# Editing a nanobody against a Vibrio CI repressor domain protein

The target is a bacteriophage CI repressor helix-turn-helix domain protein from Vibrio. The binding site is mostly strand, with hydrophobic side chains lying among charged and polar ones.

Target sequence: MSKKQVSLPSYDYLTGKQVTERLCELFNAKNMRALSQMLEISPSTIATWHQRDICPYEVAIRTHLRKGVSLKWLLLGEGDPYPNASPHTYQPDKEEVRHLVDIDLFTIKNGQLREQGIMTFDQIFLDELGITNVIAIRDAENTYIVDQESTNAVNGIYLIEFDGFFSLNAIQRLPGKKLAIRFQDTTLTVNETELNVTGQVAFLTTRLLNASSNQFIREAEAFSGESS

Starting nanobody: QVQLQESGGGLVQPGGSLRLSCAASGDISDLDSMGWYRQSPGKQRELVATIFAGGGTFHVYSVKGRFTISRENAKNAWYLQMNSLKPEDTGVYYCHAVDADLRNSWGQGTQVTVSS

Predicted complex (target, then binder):
Amino acid sequence: MSKKQVSLPSYDYLTGKQVTERLCELFNAKNMRALSQMLEISPSTIATWHQRDICPYEVAIRTHLRKGVSLKWLLLGEGDPYPNASPHTYQPDKEEVRHLVDIDLFTIKNGQLREQGIMTFDQIFLDELGITNVIAIRDAENTYIVDQESTNAVNGIYLIEFDGFFSLNAIQRLPGKKLAIRFQDTTLTVNETELNVTGQVAFLTTRLLNASSNQFIREAEAFSGESS
Amino acid sequence: QVQLQESGGGLVQPGGSLRLSCAASGDISDLDSMGWYRQSPGKQRELVATIFAGGGTFHVYSVKGRFTISRENAKNAWYLQMNSLKPEDTGVYYCHAVDADLRNSWGQGTQVTVSS
Repeated sequence: MSKKQVSLPSYDYLTGKQVTERLCELFNAKNMRALSQMLEISPSTIATWHQRDICPYEVAIRTHLRKGVSLKWLLLGEGDPYPNASPHTYQPDKEEVRHLVDIDLFTIKNGQLREQGIMTFDQIFLDELGITNVIAIRDAENTYIVDQESTNAVNGIYLIEFDGFFSLNAIQRLPGKKLAIRFQDTTLTVNETELNVTGQVAFLTTRLLNASSNQFIREAEAFSGESS
Repeated sequence: QVQLQESGGGLVQPGGSLRLSCAASGDISDLDSMGWYRQSPGKQRELVATIFAGGGTFHVYSVKGRFTISRENAKNAWYLQMNSLKPEDTGVYYCHAVDADLRNSWGQGTQVTVSS
């Protein structure tokens, strides 16, 4: 167990017959044969759900997606079938509410930003970092979360722009309004006016699958004296 | 290479608005990105905003909420709507494009001056 466990509540789901009865009500079907025809589900499938007490989760999900009916009503028998049809917009209870933030995801190709989509984070995660205006830059195995509000380079990893090209570089401020910029195998010192700082990397995620496994194997073989 | 020409610059008071236009000589649906840079005297040219082929946009923080980039593929043009202008927005604004081969094209620039 590598991580904190997530506790999910257990639910007492309605029986297969209870769900199909609610589906009949929802579709105004007079009987299970009519329901079978309306949903294009064989009568023998419905009979199996009733006989073996199988909850038809997939059908319930499809019905929710098409008609907007509450899954709590359909699968648990709780609440109204259409809570969002009230004068007030339906609000899930606090345990179900997710405060999500979408941030833009880019790559850098030949020094140019290129869109890749979005990344979605829990608002609590971003609040813990103390940042509100962020973008993501993906580069090979790494994804850098860049705080666009932090544009005064002091010490850290920054998204910079020079000569029309974007780059992610470690920067250290030096005396005399100079910046040391780390590149792959060298460090360049420039005046701070020779580049633009677009933001500071606040967070980094790194994909480790497959990248380190051969390295671990070779190190283990060197220490043990074994070969595979 | 696509040829680019800006228009819409001028003198405006703080809090005012301008709309810059960039006309391209060719089909902009072939471009990877279309954007605007600006340059103040004695400073490096800096990115202001970009719109990508897929329709996503990027704005630097200093202009977020005030400037909006947009495009019209049928007219081979893109625009920068600049609202709530500040004196620090003063500079020469260049339109910029990156083609499918990642080659850059630049316009000649249009002056924007924000002063009381």

Numbering runs sequentially along each chain and follows no antibody scheme. Every structure and outcome here comes from a prediction model, and none is measured.

At the start, the binder's CDR2 lays Phe52 and Phe58 against target Phe106 and Leu113. In CDR1, Asp32 pairs with target Arg114, while Leu102 in CDR3 rests against target Lys109 and Asn110. Each variant is built on, and compared with, the best design so far, called the template.

## 1. Aspartate 99 to threonine

Changing aspartate 99 to threonine in CDR3 ranks better, and this variant becomes the template. Neither residue holds a steady contact with the target, so the gain has no direct explanation. Farther away, the binder's framework Gln44 picks up a hydrogen bond to the backbone of target Glu194.

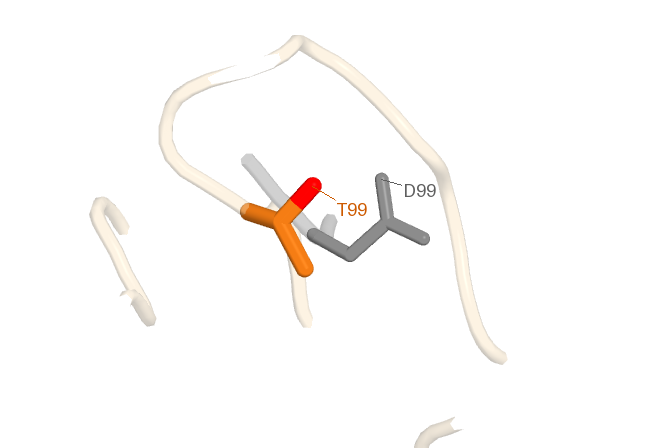
Aspartate 99 to threonine, with no target residue near enough to draw; close-ups show the old side chain in gray, the new in orange and target residues in blue. Here and below, any dashes link polar atoms that lie close in one sampled model; the text goes by what most predictions agree on, which may be fewer bonds.

## 2. Serine 33 to threonine

With serine 33 changed to threonine in CDR1, predicted affinity decreases. Serine has no lasting contact, and the slightly bulkier threonine only grazes target Leu113. The binder's Gln44 also loses its new hydrogen bond, though the cause of the drop is unclear.

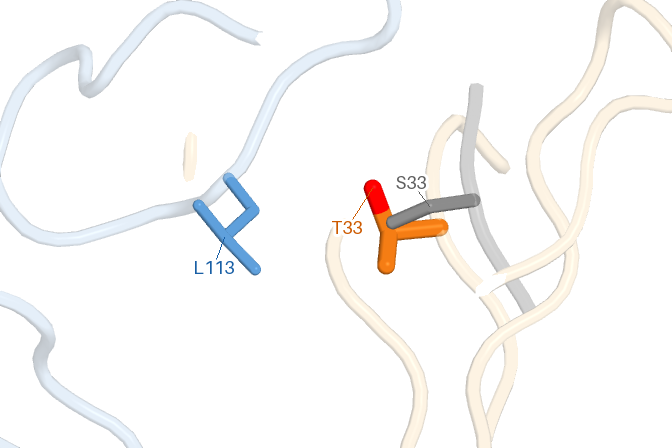
Serine 33 to threonine, beside target Leu113.

## 3. Phenylalanine 52 to leucine

Phenylalanine 52 to leucine, in CDR2, ranks far worse. The ring lies against target Phe106, Leu113, Arg114 and Glu115, and without it the model cannot place the binder reliably. Leucine is also hydrophobic, so the ring's broad, flat shape is probably what matters.

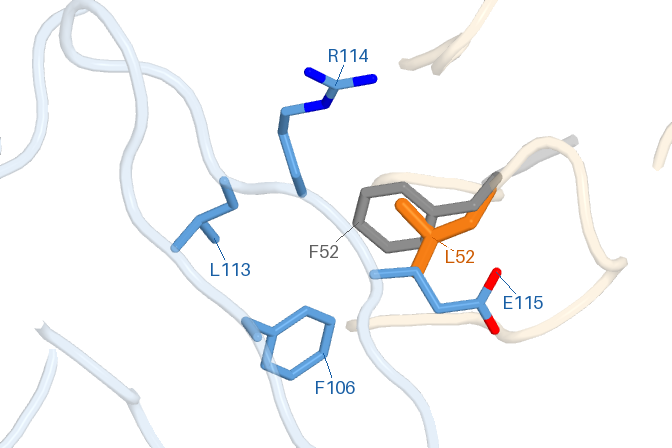
Phenylalanine 52 to leucine, overlaid on the template's pose with target Phe106, Leu113, Arg114 and Glu115.

## 4. Phenylalanine 52 to leucine, glycine 56 to serine, valine 98 to leucine

This variant combines phenylalanine 52 to leucine, glycine 56 to serine and valine 98 to leucine, and predicted affinity decreases sharply. In the template, Gly56 in CDR2 makes a backbone hydrogen bond to target Glu115, and Val98 in CDR3 touches target Gln112. The variant has no dependable pose. Leu52 alone has the same effect, so we learn little about the other edits.

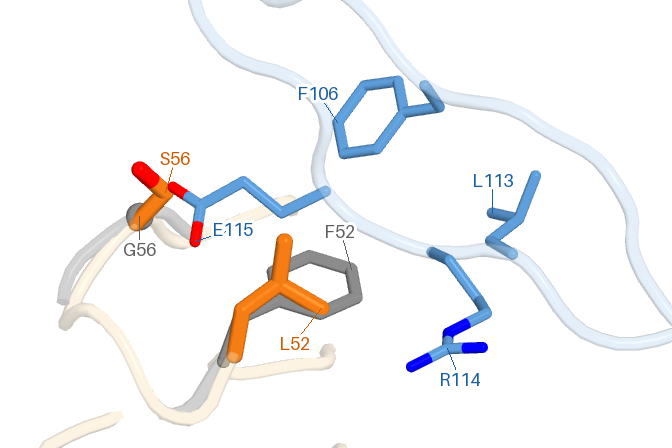
Phenylalanine 52 to leucine and glycine 56 to serine, overlaid on the template's pose with target Phe106, Leu113, Arg114 and Glu115.

## 5. Aspartate 32 to tryptophan

Aspartate 32 to tryptophan, in CDR1, ranks far worse. The aspartate forms a salt bridge with target Arg114, whereas tryptophan leaves the binder's placement uncertain. Lost charge, added bulk or both could be responsible.

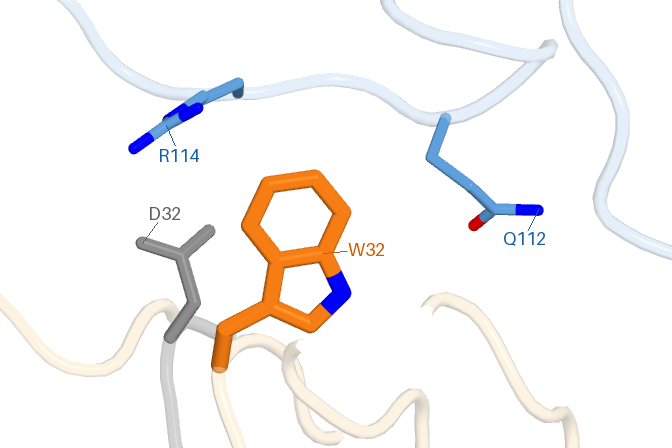
Aspartate 32 to tryptophan, near target Gln112 and Arg114.

## 6. Phenylalanine 58 to tryptophan

Changing phenylalanine 58 to tryptophan in CDR2 brings a large decrease in predicted affinity. Phenylalanine nestles among target Phe106, Leu113, Ile135 and Thr198, but the variant settles into no convincing pose. The larger double ring may not fit that space.

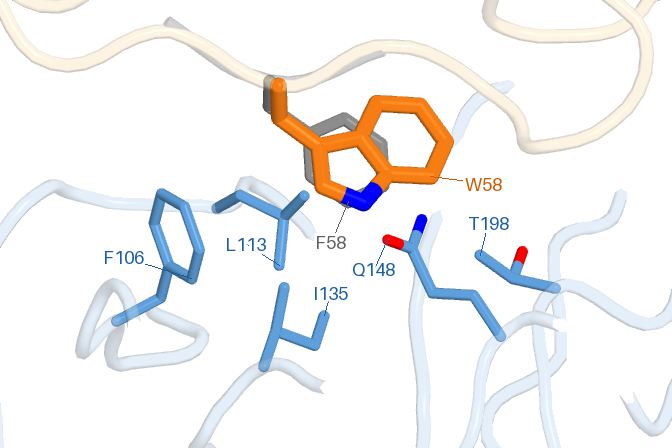
Phenylalanine 58 to tryptophan, overlaid on the template's pose with target Phe106, Leu113, Ile135, Gln148 and Thr198.

## 7. Leucine 102 to arginine

Leucine 102 to arginine, in CDR3, ranks far worse. Leucine leans on target Lys109, Asn110 and Arg114, and with arginine the model finds no trustworthy arrangement. Repulsion from the positively charged lysine and arginine is a likely cause.

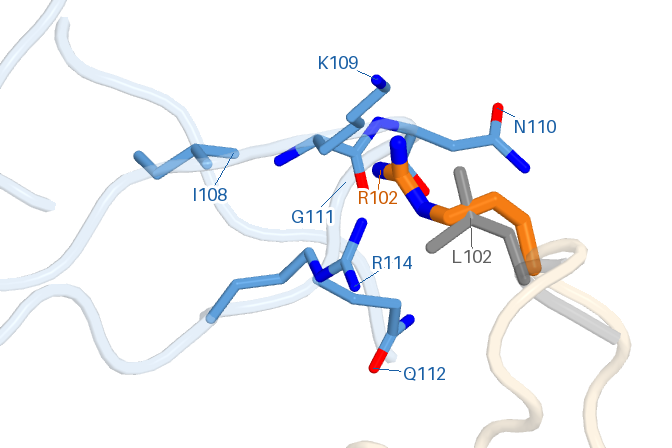
Leucine 102 to arginine, overlaid on the template's pose with target Ile108, Lys109, Asn110, Gly111, Gln112 and Arg114.

## 8. Leucine 102 to aspartate

With leucine 102 changed to aspartate, predicted affinity increases greatly, making this the new template. Where leucine merely touches, aspartate forms salt bridges with target Lys109 and Arg114 and a hydrogen bond to target Asn110. Complementary charge would explain both this result and the previous one. The binder's Gln44 loses its hydrogen bond to target Glu194, which suggests that bond is dispensable.

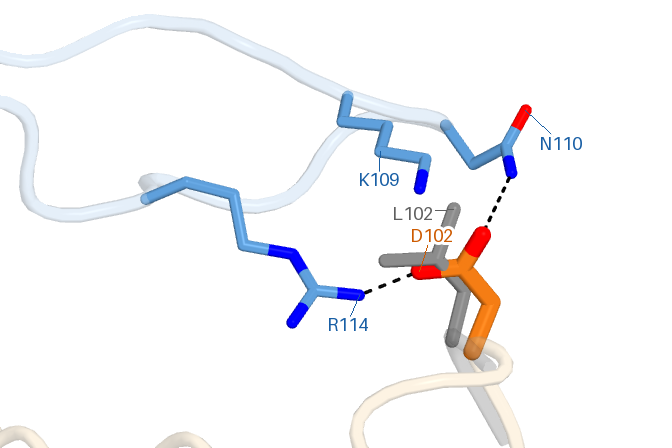
Leucine 102 to aspartate, with target Lys109, Asn110 and Arg114.

## 9. Glycine 56 to glutamate

Glycine 56 to glutamate, in CDR2, ranks far worse. Glycine's backbone bonds to target Glu115, while the variant cannot be positioned with confidence. The new carboxylate would sit near target Asp104 and Glu115, where like charges probably repel.

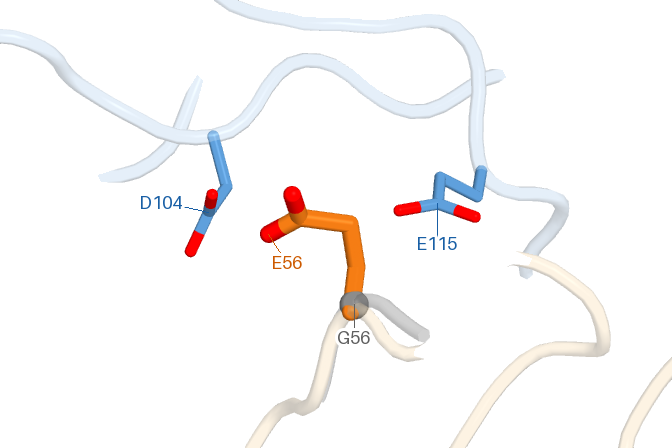
Glycine 56 to glutamate, overlaid on the template's pose with target Asp104 and Glu115.

## 10. Aspartate 102 to valine

Predicted affinity decreases when aspartate 102 is changed to valine. Valine rests against target Asn110 and Gln112 but gives up the salt bridges and hydrogen bond. Neutral side chains appear tolerated here, though less favored than a negative one.

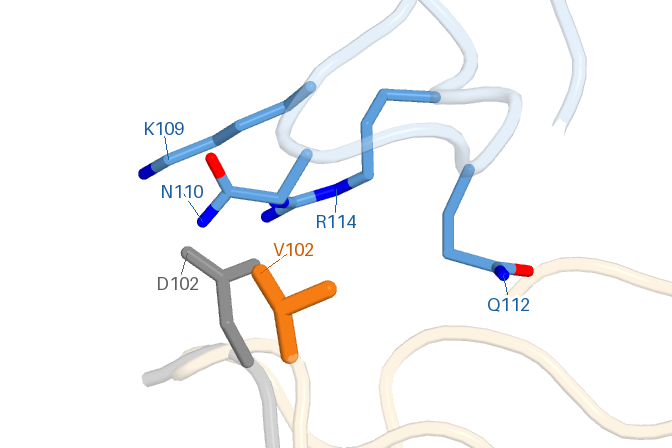
Aspartate 102 to valine, with target Lys109, Asn110, Gln112 and Arg114.

## 11. Valine 98 to leucine

On its own, valine 98 to leucine ranks about the same, and the template stays. The longer CDR3 side chain keeps its contact with target Gln112 and also reaches target Arg114, without a clear benefit.

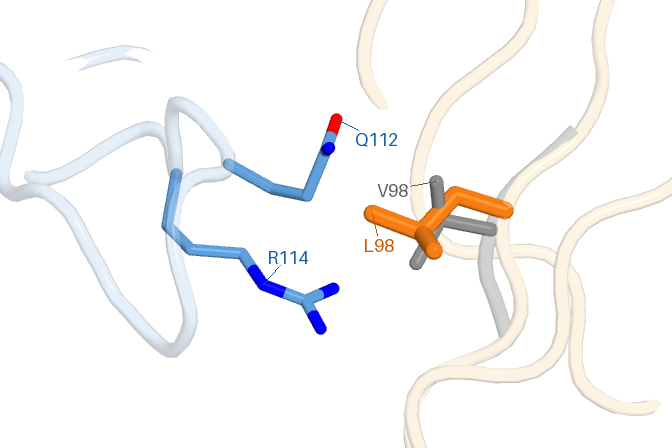
Valine 98 to leucine, beside target Gln112 and Arg114.

## 12. Asparagine 104 to glutamine

Asparagine 104 to glutamine, in the binder's CDR3, leaves predicted affinity essentially unchanged and is not kept. Both amides only brush target Gln112, so the extra length seems to matter little.

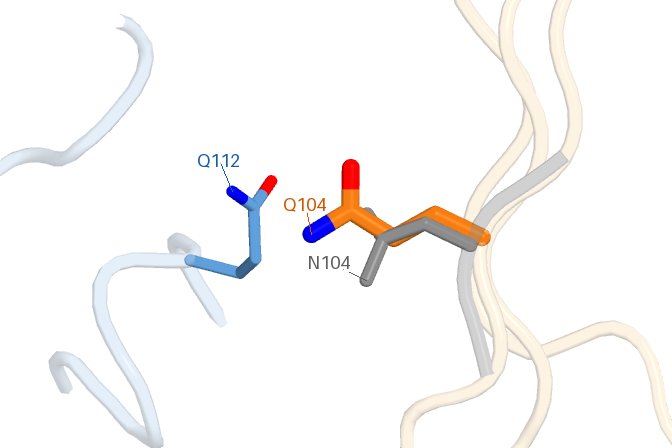
Asparagine 104 to glutamine, beside target Gln112.

## 13. Glycine 56 to arginine, valine 98 to leucine, asparagine 104 to glutamine

Together, glycine 56 to arginine, valine 98 to leucine and asparagine 104 to glutamine rank better, and all three enter the template. In place of glycine's backbone bond, Arg56 forms salt bridges with target Asp104 and Glu115. It also lies along target Glu115 and Gly117 and hydrogen bonds to the latter's backbone. Nearby, the binder's Gly54 gains a backbone hydrogen bond to target Glu115.

The binder's Leu98 and Gln104 make the same contacts as when tried singly, where neither changed the ranking. That points to arginine, whose charge suits this acidic patch, but it is never tested alone and the combination may matter.

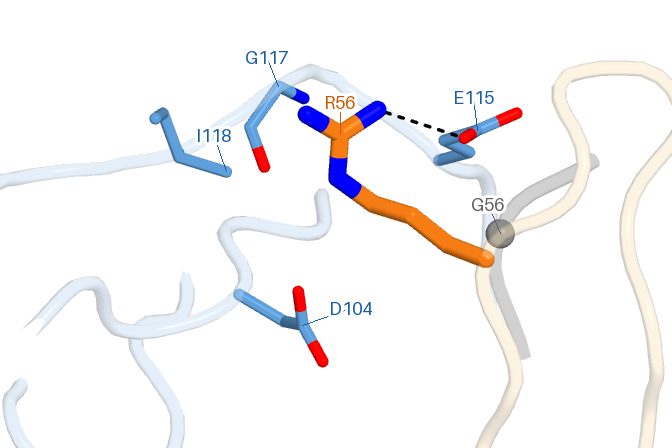
Glycine 56 to arginine, with target Asp104, Glu115, Gly117 and Ile118.

## 14. Alanine 53 to lysine

Alanine 53 to lysine, in CDR2, ranks about level with the template and is set aside. Like alanine, lysine only skims target Glu115, and no salt bridge forms despite the opposite charges.

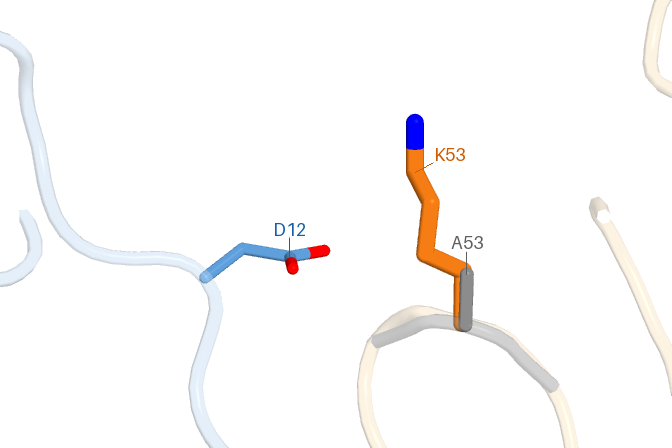
Alanine 53 to lysine, with target Asp12 and the old binder overlaid on the new pose.

## 15. Glycine 54 to lysine

Predicted affinity holds roughly steady with glycine 54 changed to lysine, so the template stands. This CDR2 edit trades a backbone hydrogen bond to target Glu115 for simple contact with the same residue. Again, the added charge finds no salt bridge.

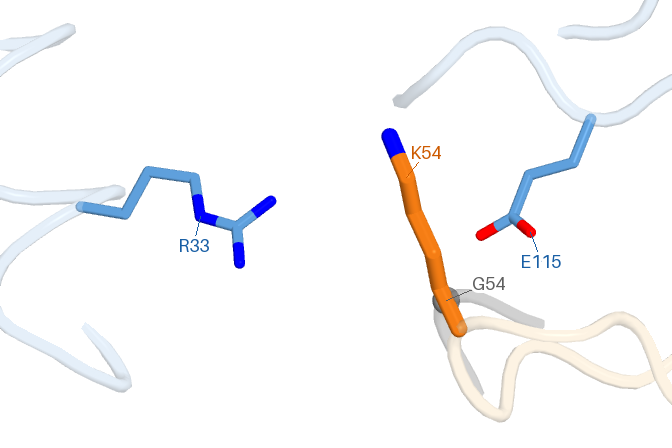
Glycine 54 to lysine, with target Arg33 and Glu115.

## 16. Isoleucine 28 to threonine

Isoleucine 28 to threonine, in CDR1, makes no real difference to the ranking and is not carried forward. Neither side chain keeps in touch with the target, which fits the indifference to polarity here.

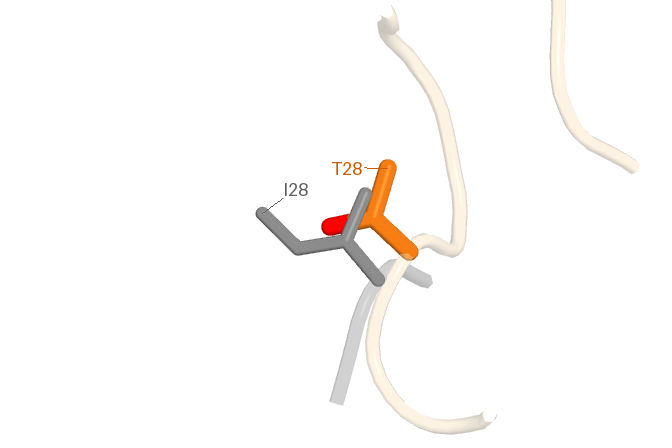
Isoleucine 28 to threonine, with no target residue near enough to draw.

## The final design

The best design overall is variant 13, carrying Arg56, Leu98, Thr99, Asp102 and Gln104. It ranks far better than the start, and its interface is predicted with confidence.

Final sequence: QVQLQESGGGLVQPGGSLRLSCAASGDISDLDSMGWYRQSPGKQRELVATIFAGGRTFHVYSVKGRFTISRENAKNAWYLQMNSLKPEDTGVYYCHALTADDRQSWGQGTQVTVSS

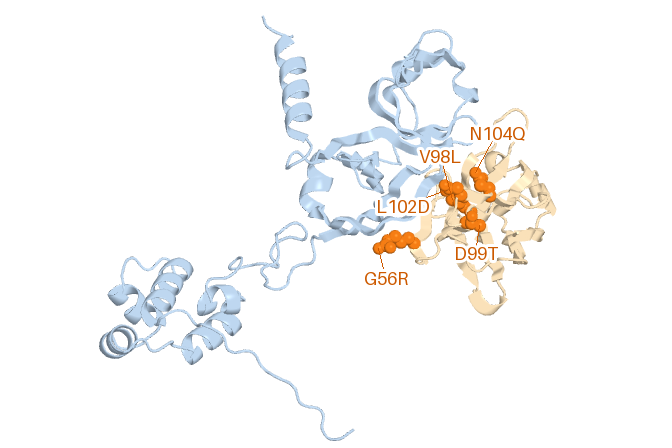
The final complex, with the target in pale blue, the binder in pale orange and side chains that differ from the start as orange spheres.

## What this target wants

The predictions favor phenylalanine at binder positions 52 and 58, covering target Phe106 and Leu113. Both leucine at 52 and tryptophan at 58 cost the design its reliable pose.

Around that core, they favor matched charges. Binder Asp32 and Asp102 both pair with target Arg114 in the final model, and Asp102 also bonds to target Asn110. Binder Arg56 meets target Asp104 and Glu115, although its benefit is seen only alongside other edits. The binder's Leu47, His59, Tyr61 and Lys64 extend the interface but go untested.

Threonine is preferred to aspartate at binder position 99, and serine to threonine at 33, for unclear reasons. Positions 28, 53, 54, 98 and 104 tolerate the single edits tried. The predictions argue against tryptophan at 32 and against placing like charges together, as with arginine at 102 or glutamate at 56.